The target is an archaeal PIN domain-containing protein: MKVNKVILDTNALLIPGKKGGRDIFSDLEHFLGSYDALIPSFVADEVRKLSETGRGQTKTAAKLALNQIIPKARLVEVDKGQRTVDSAILAFAQKSGAYVYTNDRGLRDRAKKRNILTIYISQKKYPKKSRHPKA

The starting binder is a nanobody of 118 residues: QVQLVESGGGLVQPGGSLRLSCVASGFTVSEAAMNWFRQAPGKEREFVAGVYAGSSKTYYADSVKGRFTVSRDDAKNTVYLQMNSLKPEDTGVYYCKRGGTYRGGELWGQGTQVTVSS

Backbone model:
Amino acid sequence: MKVNKVILDTNALLIPGKKGGRDIFSDLEHFLGSYDALIPSFVADEVRKLSETGRGQTKTAAKLALNQIIPKARLVEVDKGQRTVDSAILAFAQKSGAYVYTNDRGLRDRAKKRNILTIYISQKKYPKKSRHPKA
Amino acid sequence: QVQLVESGGGLVQPGGSLRLSCVASGFTVSEAAMNWFRQAPGKEREFVAGVYAGSSKTYYADSVKGRFTVSRDDAKNTVYLQMNSLKPEDTGVYYCKRGGTYRGGELWGQGTQVTVSS
Repeated sequence: MKVNKVILDTNALLIPGKKGGRDIFSDLEHFLGSYDALIPSFVADEVRKLSETGRGQTKTAAKLALNQIIPKARLVEVDKGQRTVDSAILAFAQKSGAYVYTNDRGLRDRAKKRNILTIYISQKKYPKKSRHPKA
Repeated sequence: QVQLVESGGGLVQPGGSLRLSCVASGFTVSEAAMNWFRQAPGKEREFVAGVYAGSSKTYYADSVKGRFTVSRDDAKNTVYLQMNSLKPEDTGVYYCKRGGTYRGGELWGQGTQVTVSS
């Protein structure tokens, strides 16, 4: 049985803890059915840093993510190397065959060029799946 | 079938130590993220400590950092939680959980009771 893999980026992990936040796991289940949520170590490290040095709602959301969100997902050690976080996410997605859950339009555009499917929340607050790039 | 079985709980005085074991069946522990949670009476389950899939990298809740150590013995397909300097607030049922949502839902053990009381 095929299970869709989904990489969560830092901003996705902060969604539940922000005012008006959504239950990202319920969104993923609704959209994908069975799924395996993956969190690269460099994303978890970024969330941890925000929980320690962040401010206001971001700090609170990061602490919630560390305590409630991240431990429910599959944490995978991934060496980012010299890449930016976004480039490392795309490299990991390509290697693992995973979707990327992100609202960052720039990251979605770069994913499309690499035939990586994304999941994002539209301004109408429903998750959408990107179309597979032609060819 | 996939299964997690915790053991090693018990009654201990404040300042004492316990080591919990979580034996996995039906999958390879080294390939999975493995986490410990605990639940005090009348409260929600909370994260305690975990180890990343495919590595020995670990992470901890702030409340246990420096006192608890999570580890994995791949040869025995077992995850351990070494709990030192135990406090009454560490009392609860401790659960082992495989990270991620897999076919058939979440995989939790049945739990082991830890009671820290003078």

Residues are numbered sequentially along each chain, without an antibody numbering scheme. All structures and binding effects discussed here are computed, and none is measured.

The site centres on the target strand R74, L75 and V76, flanked by loop residues A73 and E77. Nearby lie the loop G33 to Y35, a strand carrying D36 and A37, and helical residues including F25, E29, S41, D45, R48, N67 and I69 to K72. At the start, the binder's CDR2 lies along target L75 to E77, its framework residues F37 and F47 cover target P71, and its CDR3 meets target Y35, K72 and A73. Each design makes one mutation in the working design, meaning the best binder so far.

We begin with G99L in CDR3, where the glycine only grazes target P71 to R74. With the starting binder as the baseline, G99L lowers predicted affinity sharply. The mutant cannot be placed on the target with confidence, so there are no new contacts to read. Leucine may lack room here, or the loop may need a backbone shape that glycine permits. We keep G99.

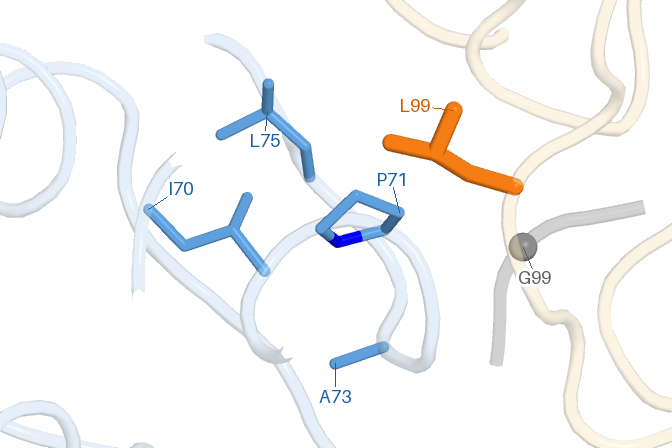
G99L beside target I70, P71, A73 and L75, with the old side chain in gray, the new one in orange and target residues in blue. Here and below, any dashes link polar atoms that lie close in one sampled model; some don't hold up in repeat predictions, and the text doesn't count them.

Next is K57R in CDR2. The lysine forms a salt bridge with target D45 and rests against E77. This variant is predicted to be strongly affinity-enhancing. Arginine bridges to both D45 and E77, and binder A53 gains a backbone hydrogen bond with target E77, although a few contacts elsewhere are lost. The broad guanidinium group probably serves this acidic patch better than lysine's compact amine. K57R enters the working design.

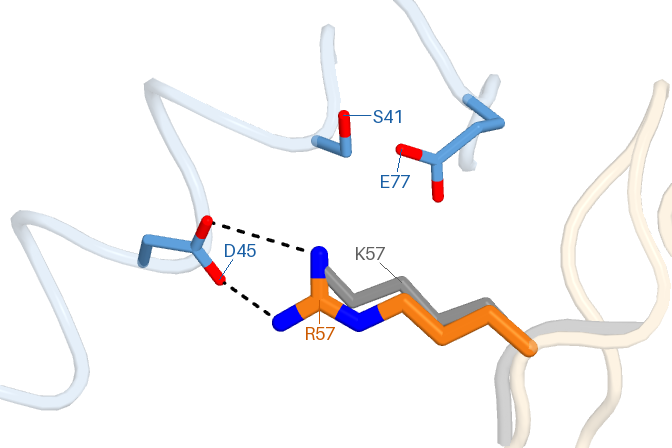
K57R with target S41, D45 and E77.

R103G removes a CDR3 arginine that lies against target E29 and forms a salt bridge with it. With R103G, modelled binding improves. The glycine makes only faint contact with target E29, G33 and S34, but binder F37 and K97 now pack against target K72, and the backbone of binder E31 bonds to target R74. A plausible reading is that a freer loop lets the binder settle, which is worth more than the salt bridge. R103G is carried forward alongside K57R.

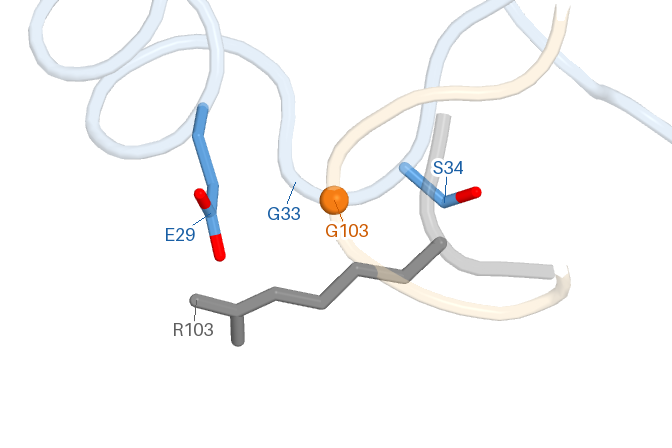
R103G with target E29, G33 and S34, the old binder laid onto the new pose.

Now consider G100D. This CDR3 glycine makes backbone hydrogen bonds with the main chain of target A37, K72 and A73. The model predicts severely impaired binding. Aspartate loses those bonds and merely brushes target D36 and K72 to R74, while binder A53 loses its bond to target E77. Such close backbone pairing probably leaves little space for a side chain, especially an acidic one near target D36. G100 stays.

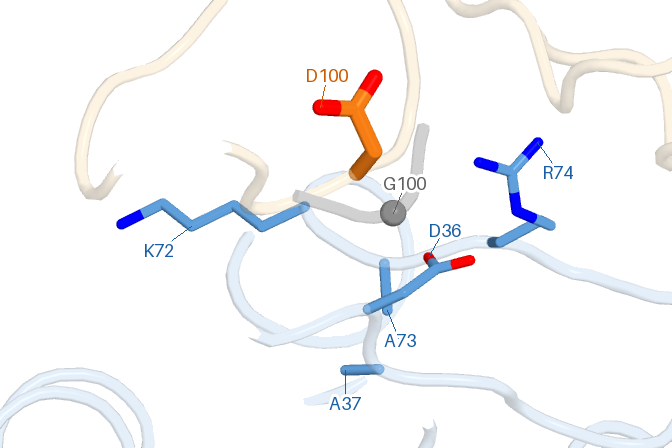
G100D with target D36, A37, K72, A73 and R74.

Y52F takes the hydroxyl off a CDR2 tyrosine that packs against target S41, L75 and E77. Relative to the working design, predicted affinity falls steeply. Phenylalanine still meets S41 and L75 and trades E77 for V76. Farther away, binder Y102 and G104 lose hydrogen bonds to target I69 and S34, respectively. The hydroxyl may suit these polar surroundings, but it has no identified hydrogen bond, and the contacts do not fully explain so large a loss. We retain the tyrosine.

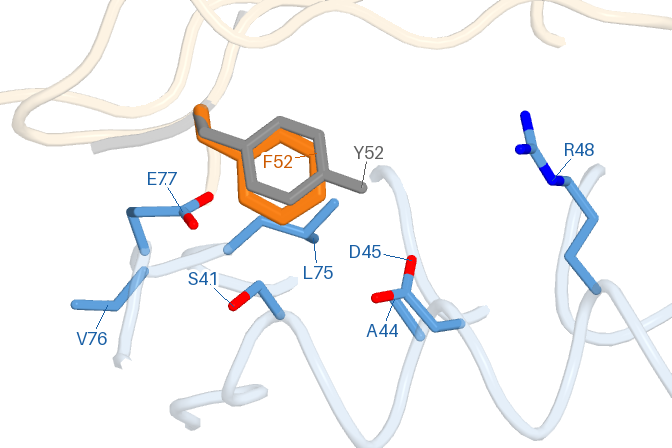
Y52F with target S41, D45, R48 and L75 to E77.

Y59L replaces another CDR2 tyrosine, this one lying on target I70 and L75. The variant is predicted to be strongly affinity-lowering. No reliable bound arrangement emerges. Leucine is hydrophobic too, but we can infer that its shorter, branched side chain covers this patch less well than a flat ring. The working design is unchanged.

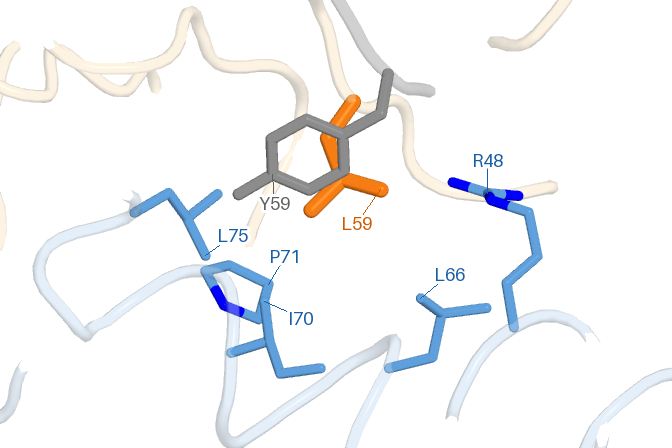
Y59L with target R48, L66, I70, P71 and L75.

In CDR1, A33W puts the largest side chain in place of an alanine that touches target R74 and L75. With A33W, computed binding weakens greatly. The model again finds no convincing placement for the binder. Since a methyl group already reaches the target strand, an indole ring probably cannot fit without pushing the proteins apart. A33 remains.

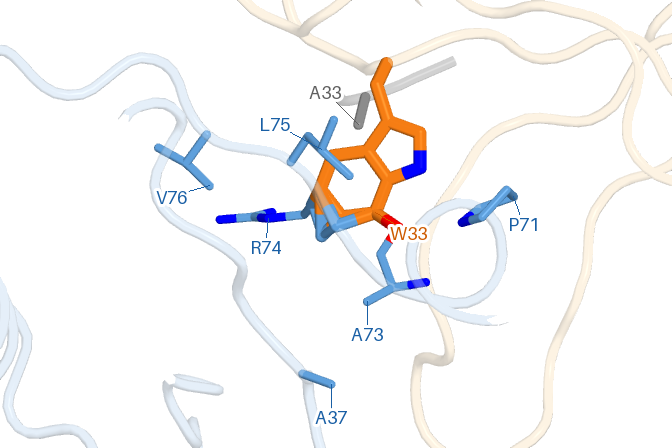
A33W with target A37, P71 and A73 to V76.

A53L alters the CDR2 alanine whose backbone pairs with target L75 and E77 and which packs against V76. The prediction is heavily impaired binding. Leucine preserves those contacts and adds packing against target R74. However, binder E31 loses its bond to R74, and CDR3 rearranges, with Y102 losing hydrogen bonds as T101 and G103 gain them. A purely hydrophobic group may be a poor neighbour for the charged R74. The mutation is discarded.

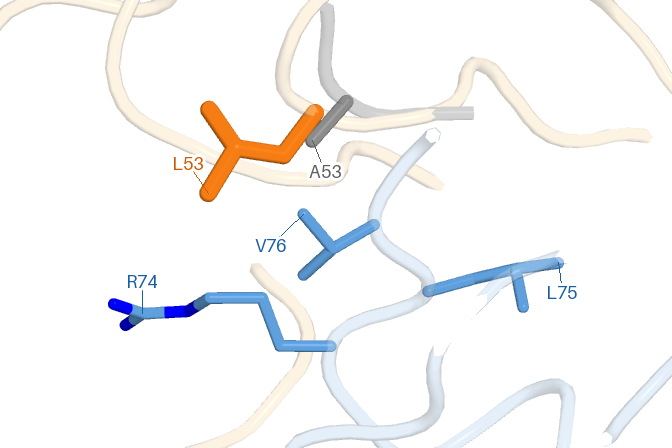
A53L with target R74, L75 and V76.

G104A adds a methyl group to a CDR3 glycine whose backbone hydrogen-bonds to target S34. Against the working design, G104A lowers predicted affinity. Alanine only skims target E29 and S34, and the backbone bonds to S34 from both this position and binder Y102 disappear. A small shift of the loop may be responsible, though that does not establish a need for glycine. We keep G104.

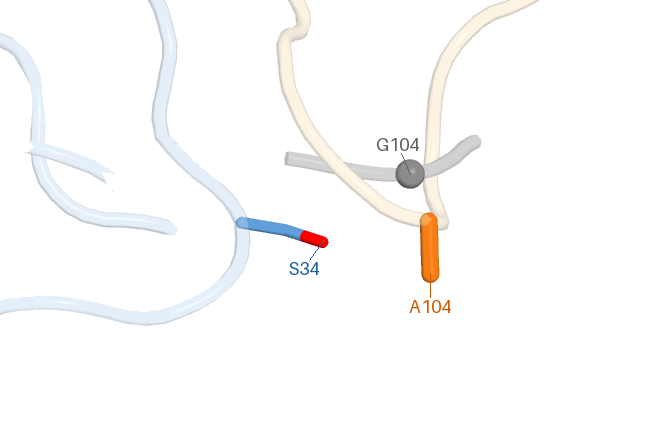
G104A with target S34.

A53E returns to the alanine that pairs with the backbone of target L75 and E77 and touches V76. This variant is predicted to be affinity-enhancing. Glutamate keeps those contacts and forms a salt bridge with target R74, while binder E31 loses its bond to that arginine. Binder S55 gains a hydrogen bond to target E77, and binder T101 bonds to target D36. Leucine and glutamate are similar in size, so their opposite outcomes suggest that charge is what matters beside R74. A53E joins K57R and R103G in the working design.

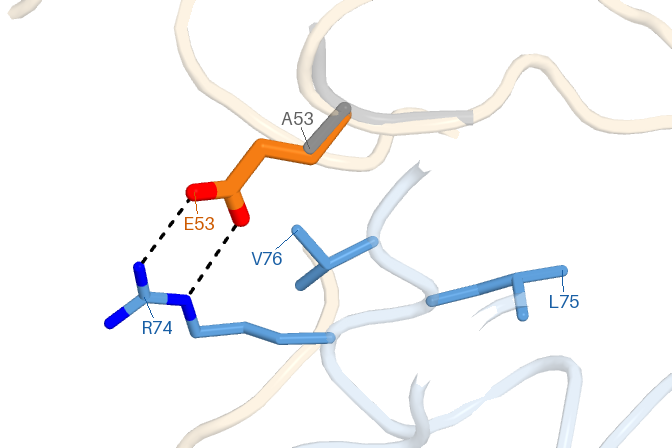
A53E with target R74, L75 and V76.

R57K restores the original lysine. In the current complex, the arginine forms a salt bridge with target D45 and sits near the like charge of target R48. With R57K, modelled binding weakens. Lysine pairs with target E77 instead of D45, and binder S55 loses its hydrogen bond to E77. Arginine has now been favored in two backgrounds, probably because its reach and shape fit the acidic patch better, even with R48 close by. R57 stays.

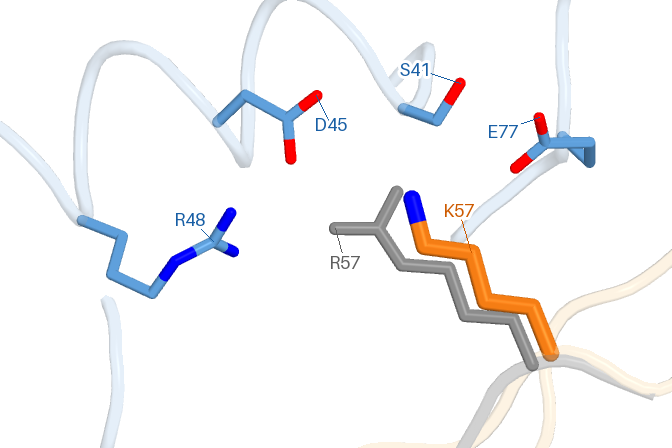
R57K with target S41, D45, R48 and E77.

E53S substitutes a small, neutral side chain for the glutamate that bridges to target R74 and lies along L75 to E77. The model predicts impaired binding. Serine retains the backbone pairing and touches R74 and V76, but the salt bridge is gone, as are hydrogen bonds from binder S55 to target E77 and from the binder T101 side chain to target D36. This supports the inference that the negative charge contributes something polarity alone cannot. We keep E53.

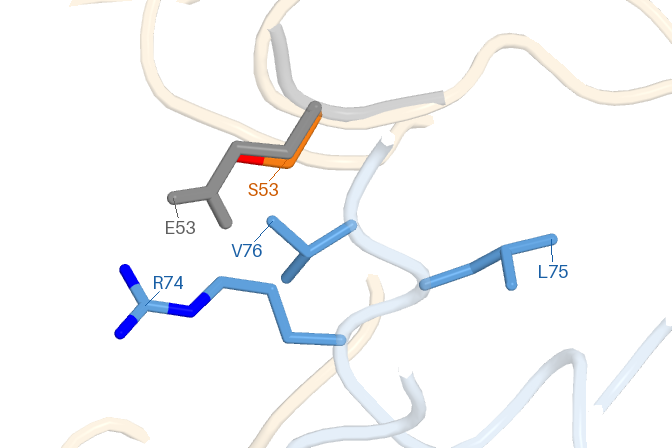
E53S with target R74, L75 and V76.

T101L changes a CDR3 threonine that hydrogen-bonds to target D36 through both its side chain and its backbone. Compared with the working design, predicted affinity stays near baseline. Leucine keeps the backbone bond and packs against target V3, while binder G100 loses its pairing with target A37. New hydrophobic contact may roughly offset the lost polar ones. With no clear gain, T101 is retained.

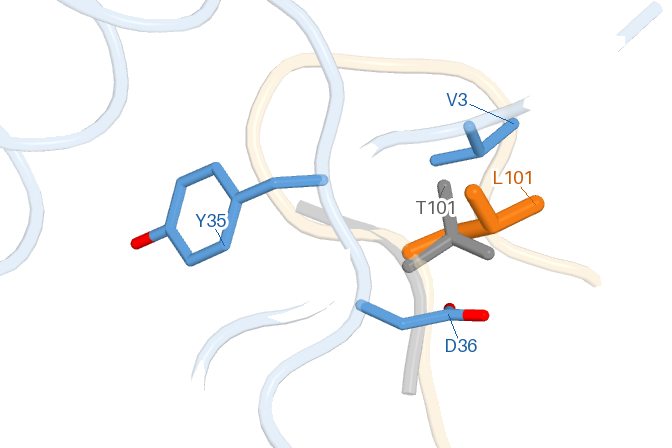
T101L with target V3, Y35 and D36.

Y59L is now tested with E53 in place, where the tyrosine covers target I70, P71 and L75. Here the variant is predicted to be affinity-lowering, though by less than before. Leucine hardly reaches target R48, I70 and L75. Binder N35 also loses its packing against target P71, while binder A33 gains contact with target L75. Both tests suggest that this surface needs the coverage of the ring, and Y59 remains.

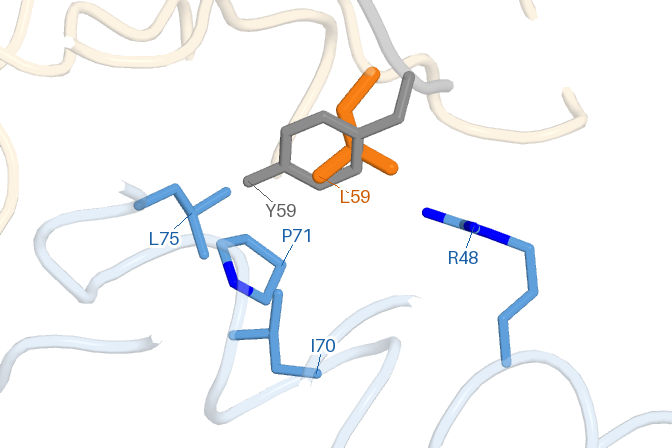
Y59L with target R48, I70, P71 and L75.

G104M places a long, flexible side chain at the glycine whose backbone bonds to target S34. With G104M, computed binding holds about steady. Methionine loses the bond and stays at the fringe of S34, with no contacts changing elsewhere. Neither bulk nor loss of this bond, then, accounts for the earlier alanine result. Alanine also disturbed binder Y102, but it was tested before A53E, so the cause remains uncertain. The working design keeps glycine.

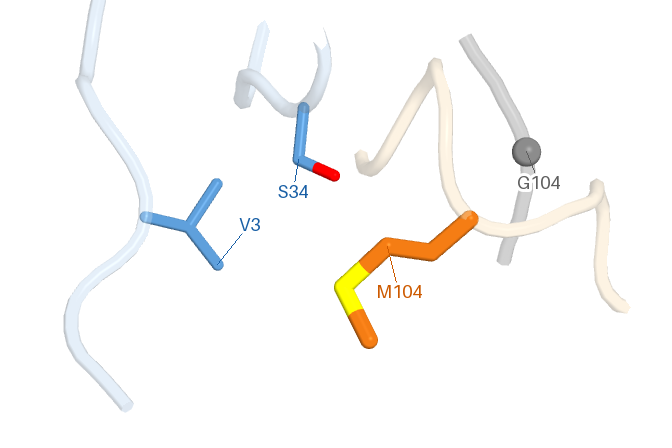
G104M with target V3 and S34.

Y102F removes the hydroxyl from a CDR3 tyrosine that nestles among target F25, Y35, A37, K72 and A73 and pairs with the Y35 backbone. The model predicts essentially unaltered binding. Phenylalanine preserves all these contacts and adds a backbone hydrogen bond to target S34. The ring and main chain appear to do the work here, unlike at position 52, where the hydroxyl matters. Y102 is left in place.

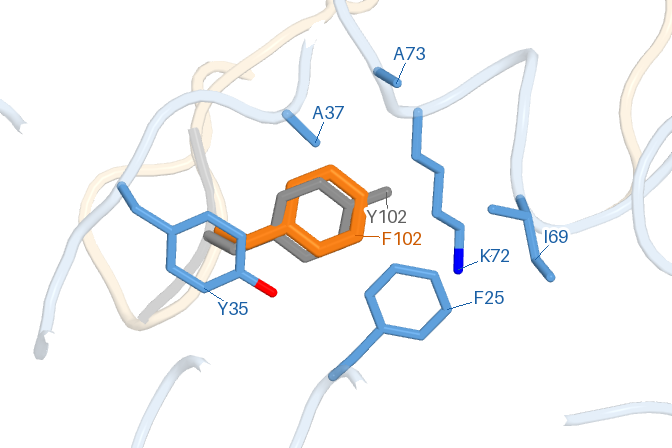
Y102F with target F25, Y35, A37, I69, K72 and A73.

The best design overall carries A53E, K57R and R103G. It is predicted to bind far better than the starting nanobody, and its interface is modelled with confidence.

Its sequence is: QVQLVESGGGLVQPGGSLRLSCVASGFTVSEAAMNWFRQAPGKEREFVAGVYEGSSRTYYADSVKGRFTVSRDDAKNTVYLQMNSLKPEDTGVYYCKRGGTYGGGELWGQGTQVTVSS

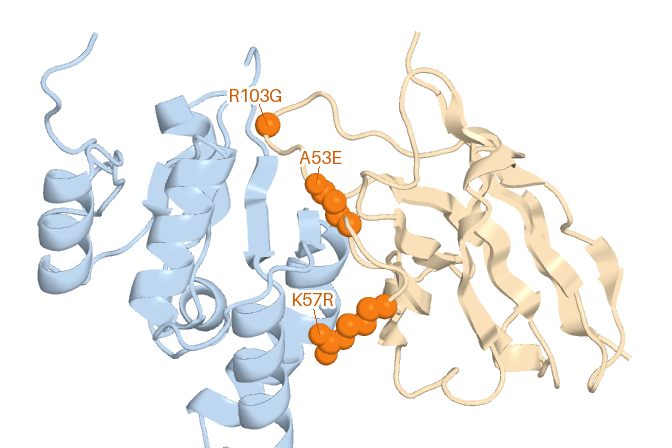
The whole final complex, with the target in pale blue, the binder in pale orange and the side chains that differ from the start as orange spheres.

For this target, the predictions favor a binder that pairs its backbone closely with the target's and places matching charges alongside. In CDR2, position 53 pairs with target L75 and E77 and does best as glutamate, facing target R74. Position 57 does best as arginine, facing target D45. Tyrosine is favored at 52, against target S41, L75 and E77, and at 59, over target I70, P71 and L75. Binder N35, F37, F47 and K97 complete the contact around target P71 and K72, though they were not varied.

In CDR3, the predictions favor glycine at 99, 100 and 103, with G100 bonding to the backbone of target A37 and K72. At 102, either tyrosine or phenylalanine suits the pocket by target F25 and Y35. Position 101 tolerates leucine, and 104 tolerates methionine, although alanine there fared worse. The changes to avoid, by these predictions, are bulk at 33 or 99, aspartate at 100, leucine at 53 or 59, and loss of the hydroxyl at 52.